The surface this binder covers, on a DUF3617 domain-containing protein from Sphingomonas, is built mostly of beta strands, bordered by loops and short helices. Nonpolar side chains make up much of it, with polar and charged groups scattered among them.

Target sequence: MKPRLFLLAAALPLAACSGDIDLTNASIAEVADATASLEKPEAGQWRTDTRVVSFDAGADKTPAAAAIRDQVGDTATTEACLTEEEAGKPLFGDLSTAAGANCRFRRFALKGEQLDAEMACRNASGETLTVSQKGRYSASAVDLTATVRRGGIAAQAGGMVTRIVARRTGDCAEE

The starting design is a 63-residue minibinder: GSYRPINIFPILLKVQEAIKEEGKPPLSVDQIIVLFYFAIQYLIKNDYGEGLIEFLKEEVRKY

Co-folded model of the target and the binder:
Amino acid sequence: MKPRLFLLAAALPLAACSGDIDLTNASIAEVADATASLEKPEAGQWRTDTRVVSFDAGADKTPAAAAIRDQVGDTATTEACLTEEEAGKPLFGDLSTAAGANCRFRRFALKGEQLDAEMACRNASGETLTVSQKGRYSASAVDLTATVRRGGIAAQAGGMVTRIVARRTGDCAEE
Amino acid sequence: GSYRPINIFPILLKVQEAIKEEGKPPLSVDQIIVLFYFAIQYLIKNDYGEGLIEFLKEEVRKY
Repeated sequence: MKPRLFLLAAALPLAACSGDIDLTNASIAEVADATASLEKPEAGQWRTDTRVVSFDAGADKTPAAAAIRDQVGDTATTEACLTEEEAGKPLFGDLSTAAGANCRFRRFALKGEQLDAEMACRNASGETLTVSQKGRYSASAVDLTATVRRGGIAAQAGGMVTRIVARRTGDCAEE
Repeated sequence: GSYRPINIFPILLKVQEAIKEEGKPPLSVDQIIVLFYFAIQYLIKNDYGEGLIEFLKEEVRKY
């Protein structure tokens, strides 16, 4: 009687380790775990264009809300070096911090480079705040629409839409 | 650095952390949206987001 080499049965299809993510009603921890093995951002020089497309503070007439309206539509361009040390951190690594107990992802989908994610949080008064990000999200390029709004059954005034376009443009200047 | 301009979910968690650490009365959703705007503006001016939590705590103290 010869025992078969069990090693061939242990040859699992490791090529299918990480793939598309599509989670519903997921905790912060579940999303952090699912995203931990994603391809890291490429180290190098990055250019980011950020534009607040719209801002609506609802009935809020505070000076802070009024000042924001004067800045809506302006594009801010930044350039920064993403070091190899920073690039080595998990792509969504800060999601694992302790502040997320009041938050839950209604959906987190990343299929290829297409991100579709929405996180709902409660404030201390029990009101719902919703944050979403949709668009392209990859190791070398980002083209996202980010939305922050009051949650609820009916759409409520009070929200912000931001466009974020970023890409790696080359090596850092200090190399 | 905690901020990368490619992901805003950690920003909301930082805002929530700053509010909790300051122990202020509950902020409304509209006030949290204003804090979120200021967090984005801070990160536009600072390449790696260093100091974001301390900046947000200072903004929270104004409420």

All structures and binding outcomes here are computed predictions, and none has been tested by experiment.

At the start, the binder's first helix lies against target M119, V131 and Q133, while its second helix meets target F55, I68, R150 and M160. Each round mutates the template, the best design so far, and is judged against it. Mutations carry forward only when a variant becomes the new template.

Round 1, S28T/Y48K, is predicted to weaken binding. Binder S28, in the loop before the second helix, only grazes target N123 and E127. The variant sits differently, with T28 against target L91 and F92. Binder position 48 makes no steady contact either way, and it is unclear which mutation causes the move.

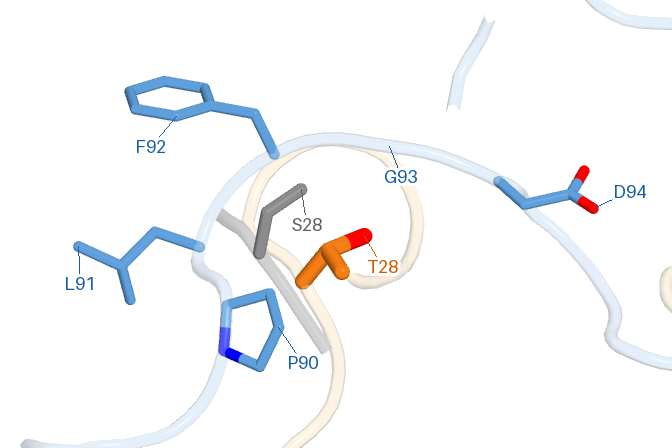
S28T near target L91 and F92, with the old binder laid onto the new pose, the old side chain gray, the new one orange and target residues blue. Only one of the repeated predictions is pictured each time, with dashes for its possible hydrogen bonds; the text goes by what most predictions agree on, which may be fewer bonds.

With P26V/I33Y in round 2, the modelled interaction gets much weaker. In the template, loop residue P26 rests on target A124, and I33 of the second helix fits among target F55, L129, R149 and G159. The variant cannot be placed reliably. A looser loop or the bulk of tyrosine could be responsible.

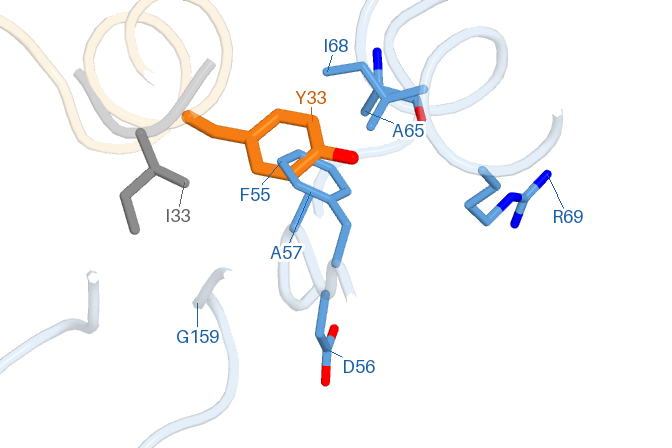
I33Y near target F55, I68 and G159, with the variant laid onto the template's pose.

Round 3 brings R4K/I6P, and the modelled interface deteriorates sharply. In the binder's opening loop, R4 hydrogen-bonds to the backbone of target E86, and I6 brushes target Q133 and Y137. No dependable pose emerges afterward. Lysine keeps the charge but has less reach, while proline restricts the backbone, so either might unsettle the loop.

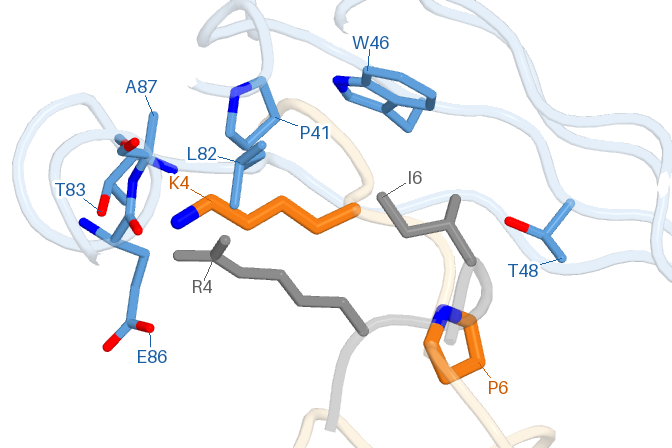
R4K/I6P near target W46, T48 and E86, with the variant laid onto the template's pose.

In round 4, N7S/D30M is predicted to weaken binding greatly. Binder N7, just before the first helix, touches target F92 and hydrogen-bonds to target Q133. Binder D30, early in the second helix, forms a salt bridge with target R150. Serine may be too short for the hydrogen bond, and methionine cannot pair with a charge, which could explain why the variant finds no clear placement.

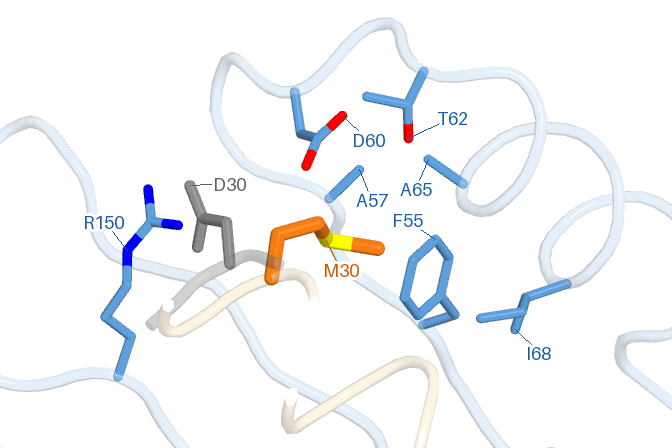
D30M with target A57, D60 and R150.

Round 5 tries I33V/Y37I, and the modelled interaction becomes far weaker. Binder Y37 sits a helical turn beyond I33, lying against target V52, I68 and M160 and hydrogen-bonding to target Q71. Both replacements are nonpolar but smaller, and isoleucine lacks the hydroxyl. The pose becomes uncertain, suggesting that hydrophobicity alone is not enough here.

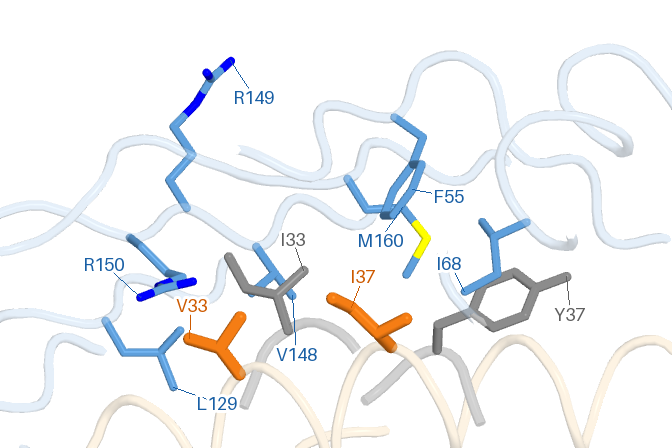
I33V/Y37I with target F55, I68, L129 and M160.

After D30N/I44E in round 6, the modelled interface deteriorates severely. Asparagine keeps roughly the shape of binder D30 without the charge that complements target R150. Glutamate puts a charge where binder I44, late in the second helix, rests on target T50 and A76. Either could be costly, and there is no trustworthy pose to examine.

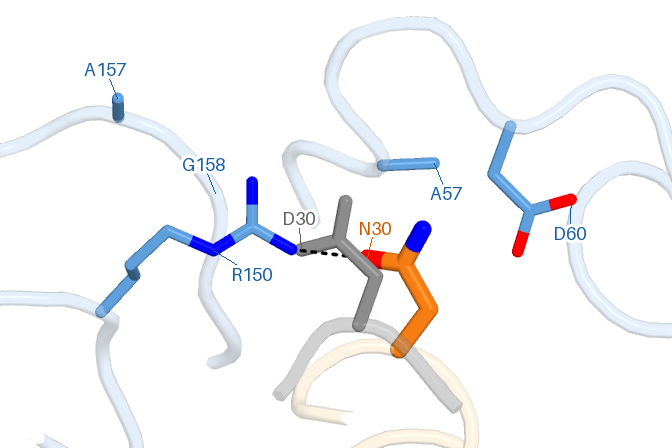
D30N with target A57, D60 and R150.

Round 7, Q16L/Y63L, leaves predicted binding about the same. On the binder's first helix, Q16 only skims target C121 and its neighbours. L16 settles against that cysteine, but binder L12 loses touch with it, so the changes may cancel. Binder Y3 gains a backbone hydrogen bond with target C81, and the binder's last residue still has no steady partner. The template stays.

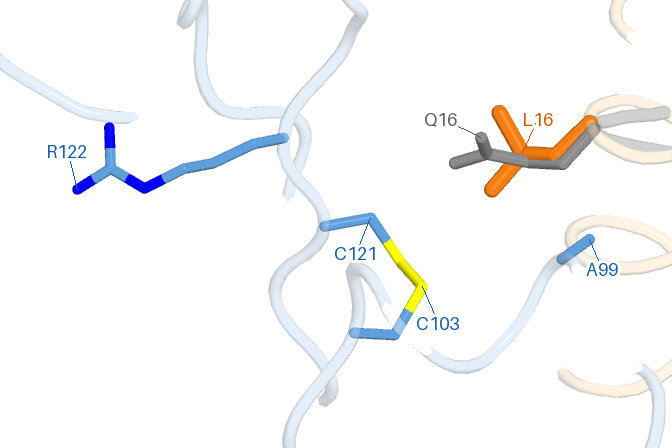
Q16L with target A99, C103, C121 and R122.

N7T/Q41G, in round 8, is predicted to weaken binding markedly. Threonine may fail to reproduce the bond from binder N7 to target Q133. Binder Q41 hardly reaches target V52, but glycine tends to destabilize helices, so even this peripheral mutation could matter. The variant has no reliable position on the target.

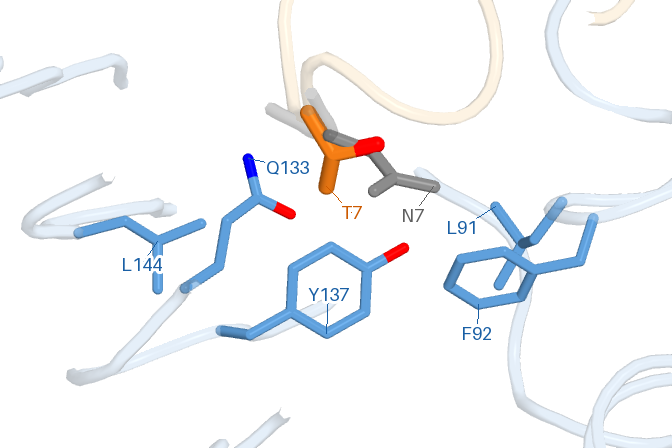
N7T with target L91, F92 and Q133.

Round 9 introduces N7Q/Y37P, and the modelled interaction gets much weaker. Glutamine keeps the amide of binder N7 but holds it farther out, perhaps misaligning it with target Q133. Proline removes the ring that meets target I68 and M160 and probably distorts the second helix. No convincing complex results.

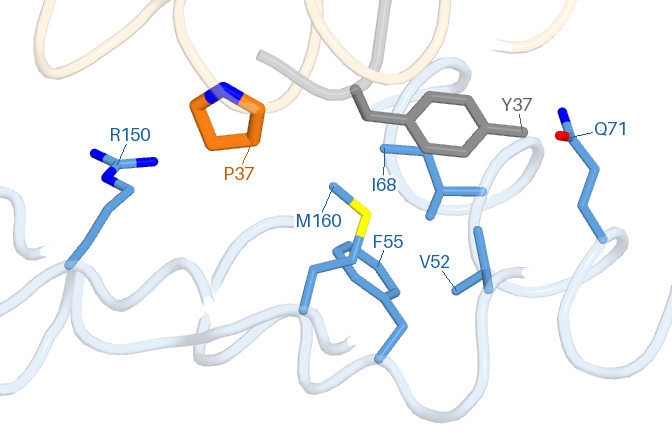
Y37P with target V52, I68, Q71 and M160.

With F9Y/F36D in round 10, the modelled interface deteriorates greatly. Binder F9, on the first helix, nestles among target F105, A117, M119 and V131, while F36, on the second, covers target V131, V148 and M160. The pose shifts, leaving Y9 without steady contact and D36 just grazing target M160, and binder N7 loses its bond to target Q133. The likely problem is the cost of burying a hydroxyl, a charge or both in nonpolar surroundings.

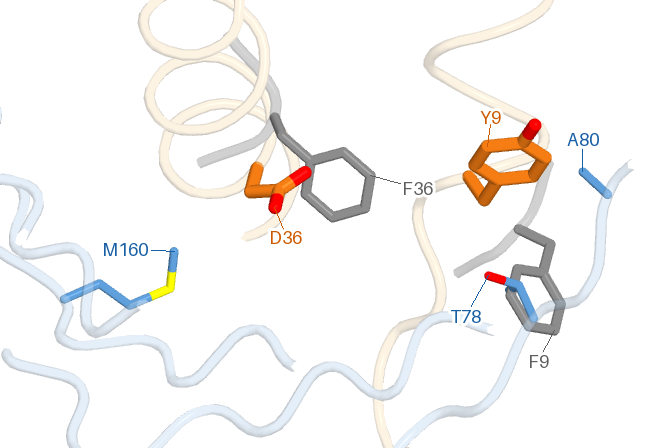
F9Y/F36D with target T78, A80 and M160, the old binder laid onto the new pose.

Round 11, S2K/N7R, is predicted to weaken binding substantially. Binder S2 has no steady contact to lose, whereas arginine may fit poorly where binder N7 meets target F92 and Q133. The pose is unresolved. Every replacement of N7 so far has fared badly, though always alongside another mutation.

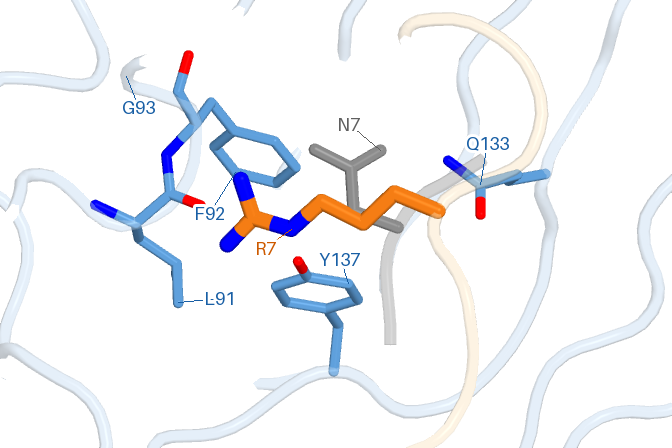
N7R near target F92, Q133 and Y137, with the variant laid onto the template's pose.

In round 12, S2K/P5Q makes the modelled interaction far weaker. Neither binder loop position holds the target steadily before or after, yet the binder docks differently, so direct contacts do not explain the result. Proline may help shape the loop, but S2K also appears in round 11, a reason not to blame N7R alone there.

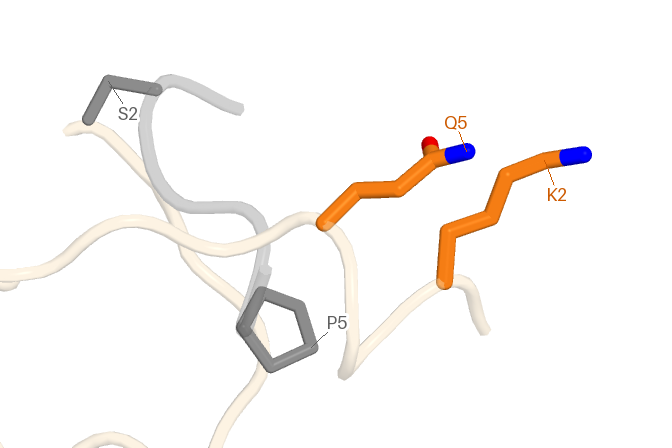
S2K/P5Q, with the old binder laid onto the new pose and no target residue close enough to draw.

Round 13 pairs the mutations I6L/Y37S, and the modelled interface deteriorates steeply. The swap at binder position 6 is chemically mild, at a site of light contact. Serine, however, is probably too small to cover target V52, I68 and M160 or reach target Q71 as binder Y37 does. That is a plausible cause, although the variant's placement is too uncertain to tell.

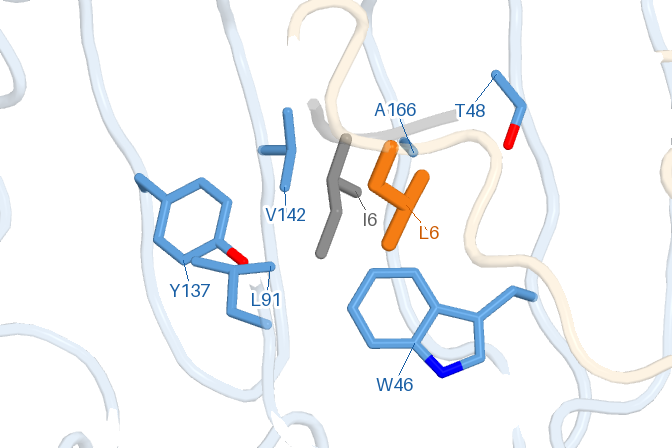
I6L with target W46, T48, Y137 and V142.

I8L/D47P, in round 14, is predicted to strengthen binding. At the start of the first helix, L8 keeps the backbone hydrogen bond to target Q133 and the contact with target A146, while its side chain moves from that glutamine to nonpolar target V131. In the loop after the second helix, D47 touches target A80, whereas P47 meets target T78. Binder L13, I33 and I40 also gain contacts with target M119, V148 and M160, respectively. Both helices seem to seat more snugly, though neither mutation can be credited alone. Both enter the template.

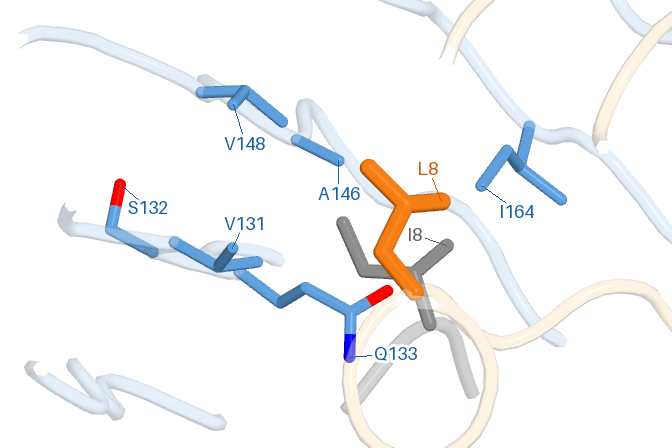
I8L with target V131, Q133 and A146.

Round 15 adds S2R/I32Q, and the modelled interaction is essentially unchanged. In the new template, binder S2 hydrogen-bonds to target T83 and touches target E86, and arginine keeps only the latter contact. On the second helix, Q32 lies against target L129, which I32 merely brushes, but binder V29 loses that partner. Gains and losses appear to balance, and neither mutation is kept.

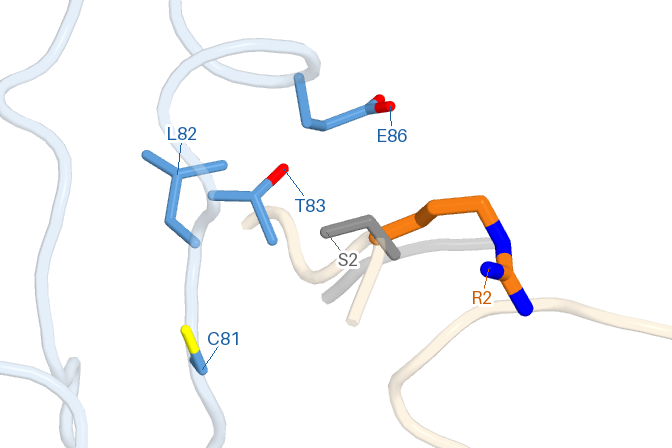
S2R with target T83 and E86.

With S2E/V29L in round 16, predicted binding holds about level. Binder E2 trades the bonds to target T83 for a salt bridge with target K89, but nearby target E85 and E86 probably repel it. Binder V29, opening the second helix, contacts target E127, L129 and R150. Leucine extends this to target N123 and T128 but loses a backbone hydrogen bond to target E127. The template is unchanged.

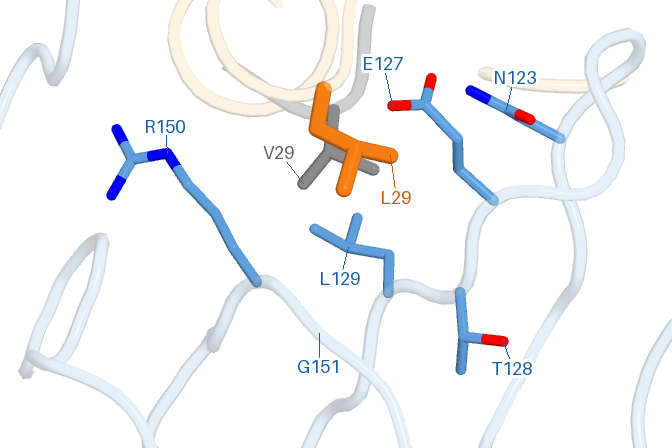
V29L with target N123, E127, L129 and R150.

Round 17 tests I32V/I33Y, and the modelled interaction gets weaker. Binder V32 gains a firmer contact with target L129, while Y33 keeps target F55, V148 and G159 but exchanges L129 for M160. On the other helix, binder L12 loses target C121, L129 and V131. The larger ring may lever the binder away, which would also fit round 2, although I33Y is not isolated in either.

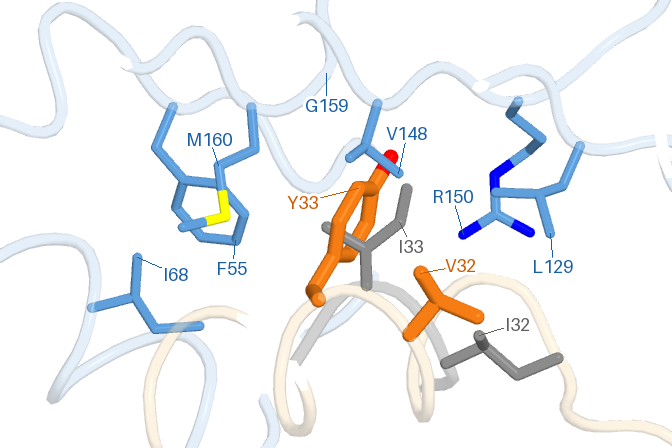
I32V/I33Y with target F55, L129, V148 and M160.

Under L8K/D30N in round 18, the modelled interface deteriorates drastically. In the template, L8 lies on target V131 and A146, and D30 bonds to target R150 and the backbone of target A59. The variant adopts another pose, with K8 forming a salt bridge to target D74 and N30 hydrogen-bonding to target Q133. Charging a nonpolar site and neutralizing a paired charge could each disfavor the original fit, and the new bonds apparently do not compensate.

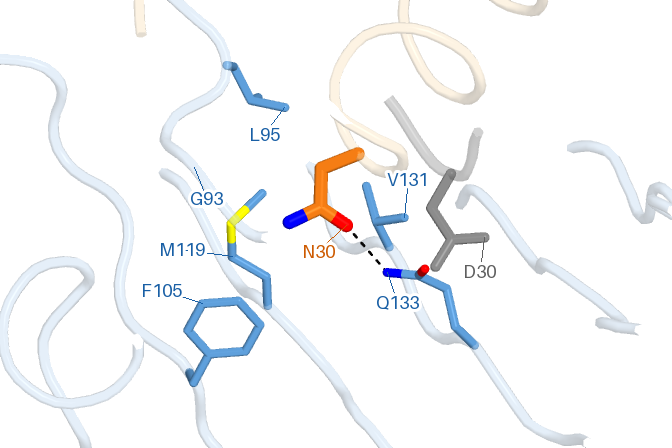
D30N near target M119, V131 and Q133, with the old binder laid onto the new pose.

Round 19 makes R4N/F36M, and the modelled interface improves. Binder R4 has a salt bridge to target E86 and hydrogen bonds to the target backbone, whereas N4 only skims target T48 and A80. Binder M36 keeps target V148 but gives up the contacts of F36 with target V131 and M160, and binder L8 also leaves V131. Meanwhile, binder I32 and I40 gain contacts with target L129 and V52, respectively. Flexible methionine may let the second helix settle, but the contacts do not clearly explain the gain. Both mutations are kept.

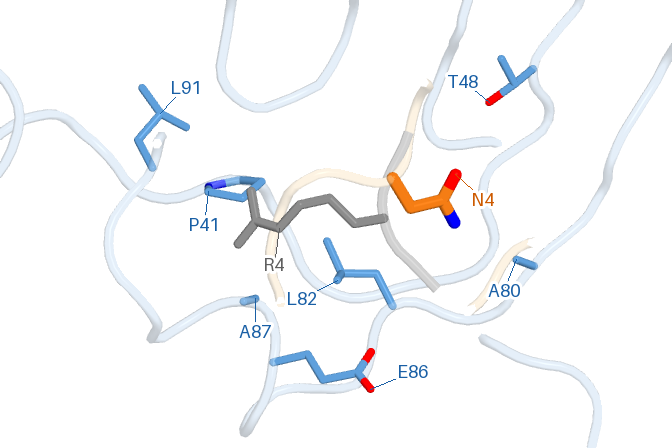
R4N with target T48, A80 and E86.

The best design overall carries R4N/I8L/F36M/D47P and is predicted to bind far more strongly than the start: GSYNPINLFPILLKVQEAIKEEGKPPLSVDQIIVLMYFAIQYLIKNPYGEGLIEFLKEEVRKY

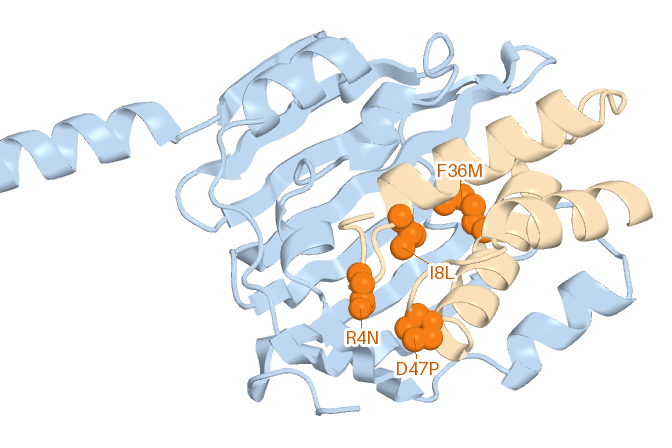
The whole final complex, with the target pale blue, the binder pale orange and side chains that differ from the start as orange spheres.

The predictions favor a binder that lays two nonpolar helical faces across this target. On the binder's first helix, L8, F9, L12 and L13 cover the patch around target M119, V131 and A146. On the second, the favored residues are isoleucine at 33 against target F55 and L129, a nonpolar side chain such as methionine at 36, and tyrosine at 37, whose ring covers target I68 and M160 while its hydroxyl reaches target Q71. Binder V29, I40, I44 and P47 extend this face. The favored polar anchors are asparagine at binder position 7 for target Q133 and aspartate at 30 for target R150.

Binder positions 16, 29, 32 and 63 tolerate some change, and position 2 gives mixed results. The predictions argue against charged or more polar side chains at binder positions 8, 9, 36 and 44, a larger or smaller residue at 33, replacing N7, D30 or Y37, and proline or glycine within the second helix. Because the mutations come in pairs, each of these preferences for a single position remains an inference.